# Fitting a Minibinder to Molybdenum Cofactor Guanylyltransferase

How do you grip a surface where greasy side chains sit among charged ones? Covering hydrocarbon usually pays, but stripping water from a charge is costly unless a partner takes its place. That was the problem posed by a patch of helices and loops on our target, molybdenum cofactor guanylyltransferase from Desulfobulbaceae.

The target: MDGVPVWGCVLIGGKSRRMGRAKHLLEQDGITWIERTVCLLETMVEQVVIAGAGELPRSLSSIPRVDDVPGIGGPLAGILAVFRRYPQVSWLITACDQPEISPAALCWLLEQRQPGVMAILPSLAADGRLEPLFAYYDQQCHHLLETMAAKRAFRLSGLRTEAGVITPQPPLRLQCCWRNVNTPQELAQNRGDQSSHEQGRDQAYGMCPSQGASGLPADGV

The starting minibinder, 89 residues long: MDKLERLLDNLTHIGLYEYAHDVLIEYRKVKNRSDDEEALEEADELIDEHKRLMRELAKYWNDERARREVIRKLRRWLRRFERFLRRNR

Modelled complex:
Amino acid sequence: MDGVPVWGCVLIGGKSRRMGRAKHLLEQDGITWIERTVCLLETMVEQVVIAGAGELPRSLSSIPRVDDVPGIGGPLAGILAVFRRYPQVSWLITACDQPEISPAALCWLLEQRQPGVMAILPSLAADGRLEPLFAYYDQQCHHLLETMAAKRAFRLSGLRTEAGVITPQPPLRLQCCWRNVNTPQELAQNRGDQSSHEQGRDQAYGMCPSQGASGLPADGV
Amino acid sequence: MDKLERLLDNLTHIGLYEYAHDVLIEYRKVKNRSDDEEALEEADELIDEHKRLMRELAKYWNDERARREVIRKLRRWLRRFERFLRRNR
């Protein structure tokens, strides 16, 4: 567990469409949601992989891709694909549904790791909803995912009952980072509402010793 | 690019990752819109140089004198990056 590198995965494709467009290609401030997410992961991890079918911006043409595992429904298809292709690493799994993802949220996730933890699926305070697509999956989780596939139990929330899967609540100040956003207009409204919050939230807190493509420390040391 | 310089002026550990994220965003914008092979190569070289400086900053984060020296190098790098961005709008 310790010493296993953490990589990042962005899931694309599937059924998630908004306004007749693939959600990951929606833009804010001249950049697509997927590009923003990839850049953020690159500050924390050494390698990012994109899983699933779909068009990508040209700027991401050099990012490794994996195809979904055939015959598996939902996001498990992409998650299992990266575990099978790169079995020696642990994963930060993201989808482009949370464009407000932040370094503080990723650091918080990585800080929840302990020996024996198989996955960290955040539980949101208001309704207890799990976010398995903005979450951490330890290398050791691979066997649970294979068992799910073999049983055709494709709902990731089913992992909640497995030994070693924890569902901690993020602190209230970070829960906005897990907010699902459907349109660029919603994102613009949210940023207007939250910009004063984020400017005033700079606290000496939870130092994350990560090193990624930015050269900052990434986990796995 | 006054925003990037202000982030460097008021660094916390989390603020540094926010700065790095914004740098990578500007890099990806150039990679997405440019067909100029020399500009694309220059962008990659600038980002590689930035990564080395950021590793150095992380290494010396708790050494105030060394950290300030690396931040000085980052400010010089940032001015070069800003000039590059202006040439490639």

Every structure, gain, loss and tie here was computed rather than measured. Each trial mutated the best design so far, which I'll call the parent sequence. Residues are the binder's unless I assign them to the target. At the outset, the binder's second helix made most of the contacts.

## 1. M54R

We began with M54R, and predicted affinity improved. In the third helix, methionine had rested against target S214, G215 and L216, whereas arginine met target P217. That exchange offered no clear explanation, but R54 was carried forward.

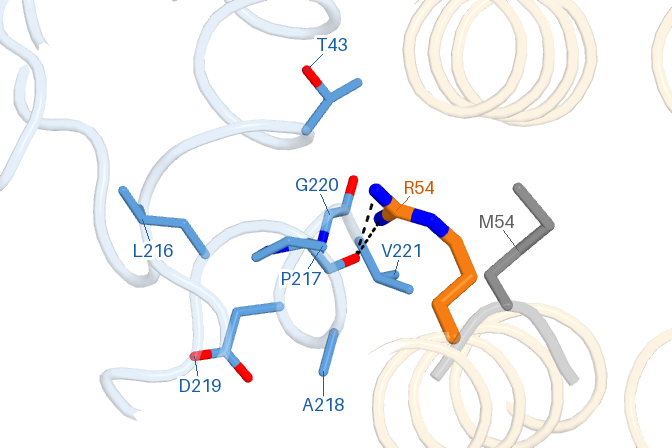
M54R, with the old side chain gray, the new one orange, and target residues including T43, L216 and P217 blue. Throughout, dashed lines are the polar contacts of just the one model drawn; the text follows the consensus of the predictions, so the two can differ.

## 2. H13L+H21Y+N32H

With H13L+H21Y+N32H, modelled binding suffered badly. All three lay in the second helix. Position 13 lost target M207. Tyrosine at 21 gave up histidine's hydrogen bonds to the backbone of target R36 and L40 but reached target P103, while H32 only grazed target E35 and S59, asparagine's former hydrogen-bond partners. The binder also moved, and this trial alone could not assign blame. The parent sequence stood.

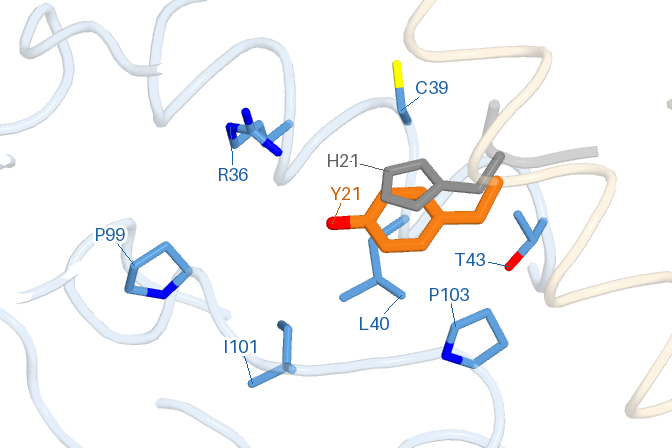
H21Y beside target R36, C39, L40 and P103.

## 3. H13W+K29N+K51E

Once H13W+K29N+K51E was introduced, the binder was predicted to bind far more loosely. Position 13 traded target M207 for S210, the shorter N29 lost a hydrogen bond to the backbone of target D29, and position 51 gave up a faint touch on target V221. Any of these could have contributed, and none was kept.

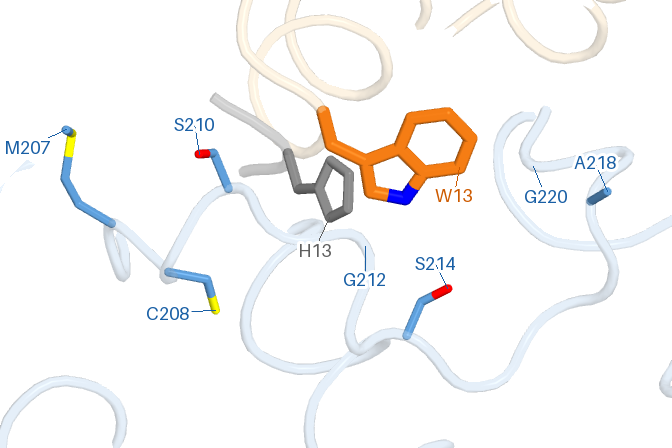
H13W near target M207, C208 and S210.

## 4. R28F

Consider R28F: relative to the parent sequence, computed affinity was sharply lowered. This second-helix arginine had lain against target C39, S59 and L60 while forming a salt bridge to target E42 and a hydrogen bond to the backbone of target S59. Phenylalanine offered plenty of packing but neither polar link, which probably explained the loss. Arginine stayed.

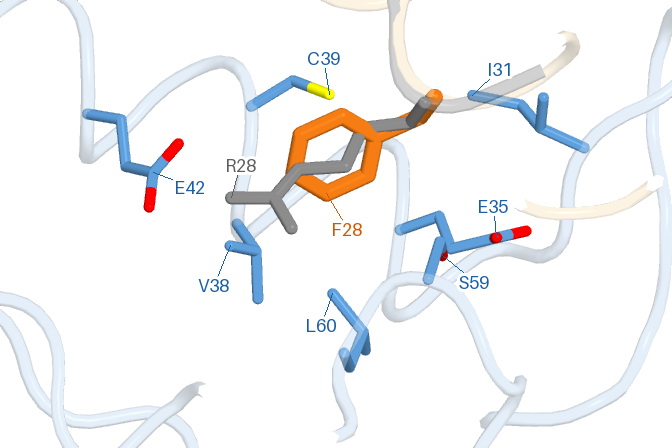
R28F among target C39, E42, S59 and L60.

## 5. H21L+K31Y+H50Y

The modelling suggested that H21L+K31Y+H50Y greatly loosened binding. Previously, H21 had hydrogen-bonded to the target backbone, K31 had leaned on target S59, and H50 had lacked a lasting partner. Leucine could not supply those hydrogen bonds, but the variant could not be placed reliably, so the cause remained uncertain. It was discarded.

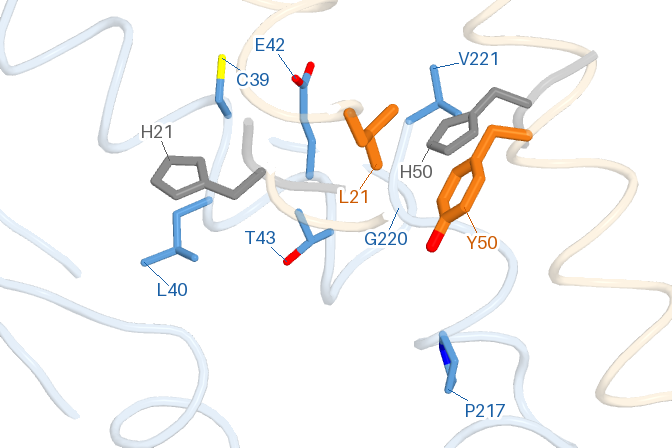
H21L and H50Y, overlaid on the parent's pose, with target C39, L40, T43 and V221.

## 6. H21Y+N32H+R89Q

Judged against the parent sequence, the predicted hold of H21Y+N32H+R89Q was firmer. Y21 exchanged backbone hydrogen bonds for broader contact across target C39, L40, T43 and P103, a largely nonpolar surface suited to an aromatic ring. H32 lost the bond to target S59 but kept one to target E35 and settled against target I31. Position 89 stayed out of the interface. All three were carried forward.

Now recall trial 2, which had H13L in place of R89Q. The contrast suggested that losing H13 had done the damage there, consistent with trial 3, although a benefit from Q89 could not be excluded.

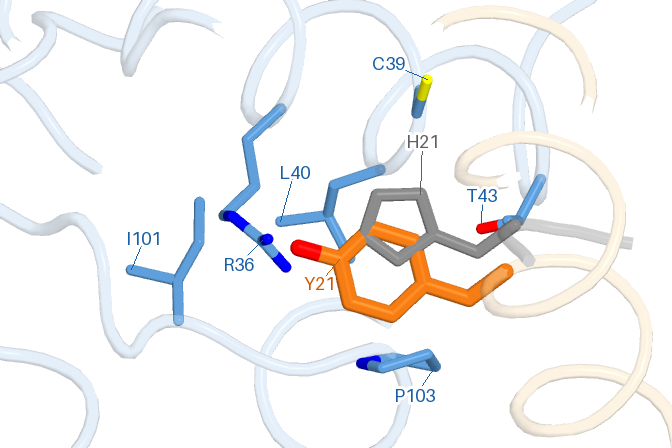
H21Y with target C39, L40, T43 and P103.

## 7. T12H+Y17N

Next came T12H+Y17N, and predicted affinity worsened greatly. Neither residue at loop position 12 engaged the target. Y17, however, had spread across target T43, M44, P103, C107 and C208, and the small, polar asparagine held none of them. That lost packing was the likely cause, and the pair was dropped.

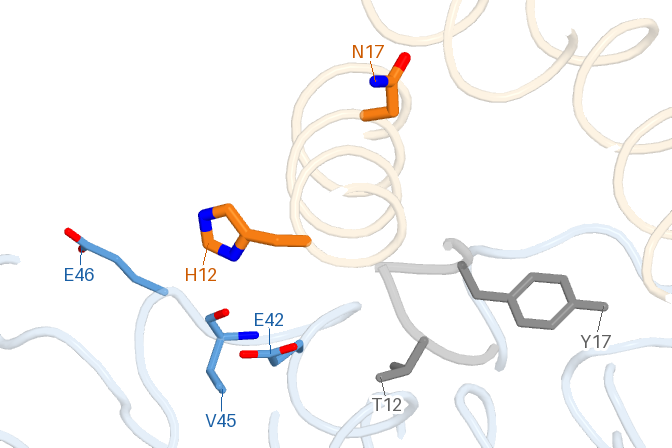
Y17N and T12H, with the old binder overlaid on the new pose, and target E42, V45 and E46.

## 8. L24F+K29E+R55Y

As for L24F+K29E+R55Y, modelled binding suffered heavily. F24 kept leucine's neighbours, target C39, E42 and T43. But E29 lost lysine's contact with target D29, and Y55 lost a salt bridge to target E46. Removing positive charges near acidic residues plausibly hurt, though the bulkier F24 may have too. The parent sequence remained.

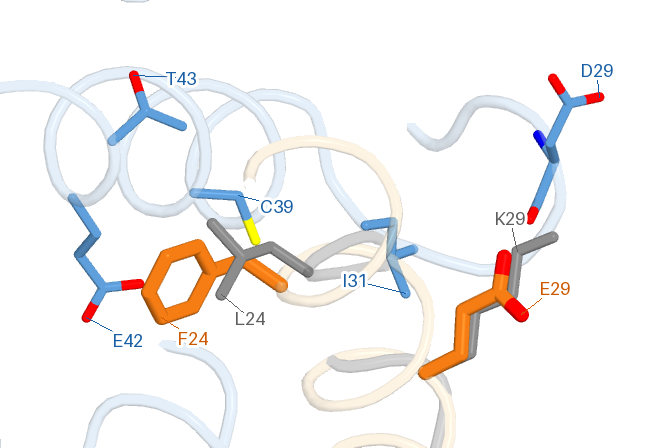
L24F and K29E with target D29, I31, C39, E42 and T43.

## 9. T12S+V23I+R54L

With T12S+V23I+R54L in place, the binder was predicted to bind about as before. Positions 12 and 23 had no stable partners either way. R54, by now hydrogen-bonded to the backbone of target T43, gave way to a leucine against target V221, while S34 gained a backbone hydrogen bond to target R58. Gains and losses may have cancelled, and the variant was not adopted.

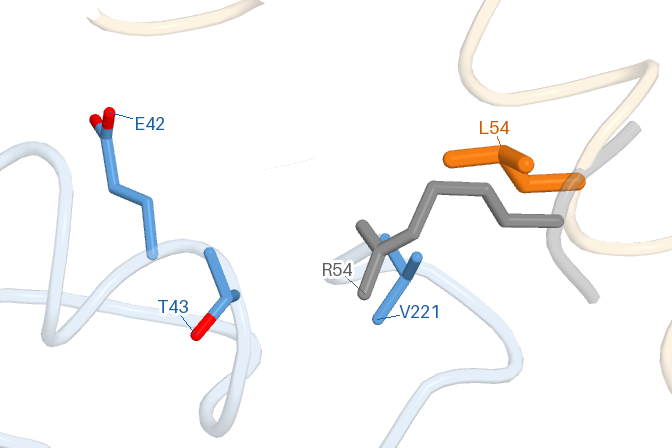
R54L with target E42, T43 and V221.

## 10. L24I

Take L24I: computed affinity was neither appreciably raised nor lowered. Both isomers touched target C39, E42 and T43, so this spot apparently tolerated a change in branching. Leucine was retained.

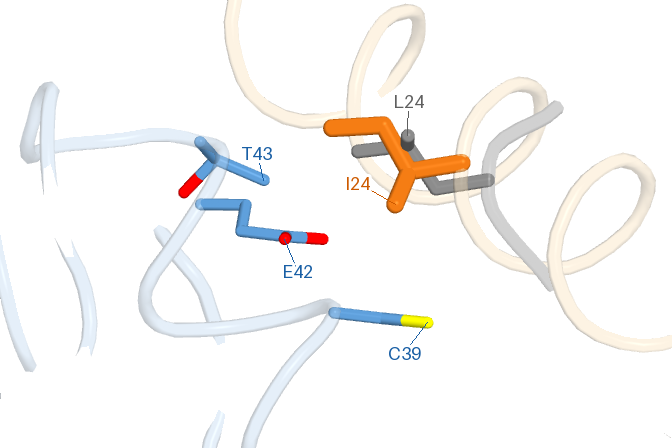
L24I against target C39, E42 and T43.

## 11. N10E+I14E

The modelled complex suggested that N10E+I14E tightened binding. Position 10, in the first helix, made no persistent contact before or after. I14 had touched target P103, A104 and Y205, and glutamate kept only A104. The binder resettled, but the contacts did not explain the gain. Both glutamates joined the parent sequence.

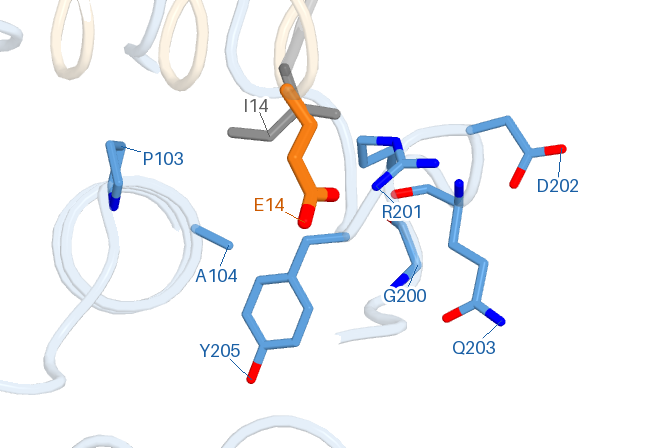
I14E near target P103, A104, R201 and Y205.

## 12. Y21V+R28K+R54H

Against the parent sequence, the expected grip of Y21V+R28K+R54H was far looser. Valine no longer reached target C39 or P103. Lysine preserved the salt bridge to target E42 but lost target I31, E35 and the hydrogen bond to S59, while H54 merely brushed target T43. Keeping the charge at 28 was not enough to offset these combined changes, and they were rejected.

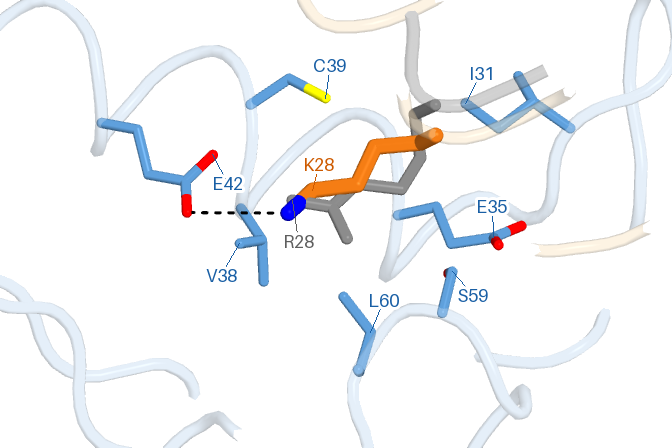
R28K among target I31, E35, E42 and S59.

## 13. S34N+D35L+R55Q

For S34N+D35L+R55Q, predicted affinity worsened. In the loop after the second helix, N34 still touched target R58 but without the backbone hydrogen bond, and L35 lost the salt bridge to that arginine. Q55 likewise gave up the bridge to target E46. Lost charge pairing seemed a reasonable explanation, and the parent sequence was kept.

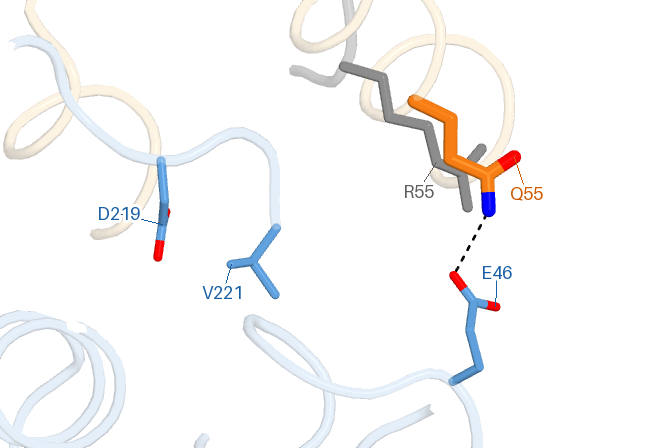
R55Q with target E46, D219 and V221.

## 14. E14I+Y21M+A58E

In the case of E14I+Y21M+A58E, computed binding suffered. The restored I14 added target C107, and M21 kept tyrosine's partners while adding target R36, so extra neighbours were no guarantee of a gain. Position 58, previously unengaged, now put a negative charge near target D219. Repulsion, loss of the ring or loss of E14 could each have mattered. The variant was set aside.

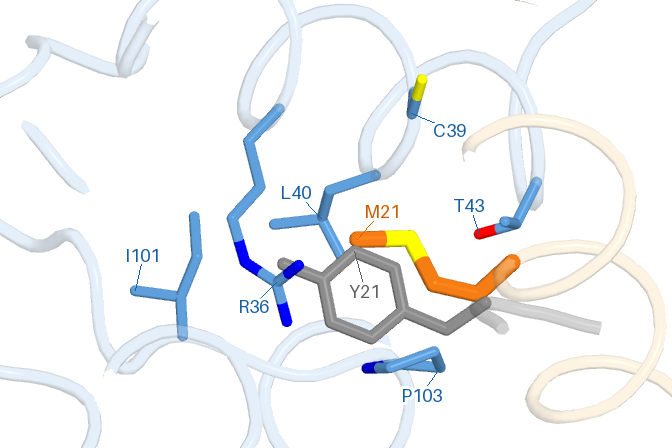
Y21M beside target R36, C39, L40, T43 and P103.

## 15. I25F+R28P+L40E

Once I25F+R28P+L40E was made, the binder was expected to bind far more weakly. I25 had nestled against target I31, R36 and C39, R28 had supplied its polar links, and the binder's L40 had skimmed target R58. No trustworthy arrangement emerged for the variant. Proline removed the charge at 28 and may have distorted the helix, but its effect was not isolated. These mutations were dropped.

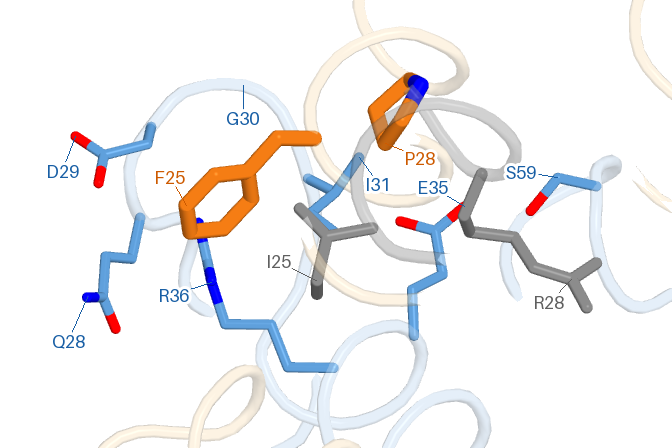
R28P and I25F, overlaid on the parent's pose, with target I31, E35, R36 and S59.

## What this target wanted

The best design came from trial 11. It carried N10E+I14E+H21Y+N32H+M54R+R89Q and was predicted to bind far better than the start, with a confidently modelled interface.

Its sequence: MDKLERLLDELTHEGLYEYAYDVLIEYRKVKHRSDDEEALEEADELIDEHKRLRRELAKYWNDERARREVIRKLRRWLRRFERFLRRNQ

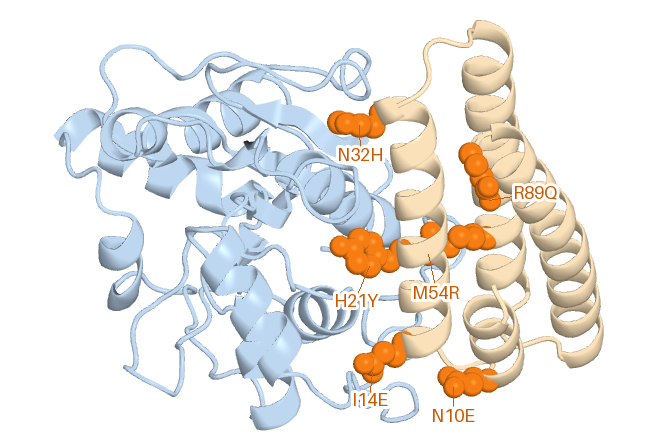
The final complex, with the target pale blue, the binder pale orange, and side chains that differ from the start as orange spheres.

So what should you take away? The predictions favored a second helix with aromatic side chains at 17 and 21, covering the target around L40, T43, M44 and P103, and aliphatic ones at 24 and 25 beside target C39. At 28 they favored arginine, which combined packing, a salt bridge and a hydrogen bond.

Around that core, the favored design had polar partners: K29 by target D29, H32 with target E35, D35 with target R58, and R55 with target E46. Arginine outdid methionine at 54, though leucine seemed tolerable, and glutamates at 10 and 14 helped as a pair for unclear reasons.

The predictions argued against replacing R28 and, on the less direct evidence of combined mutations, against shrinking the tyrosines, replacing H13, breaking the outer salt bridges or placing an acid beside target D219.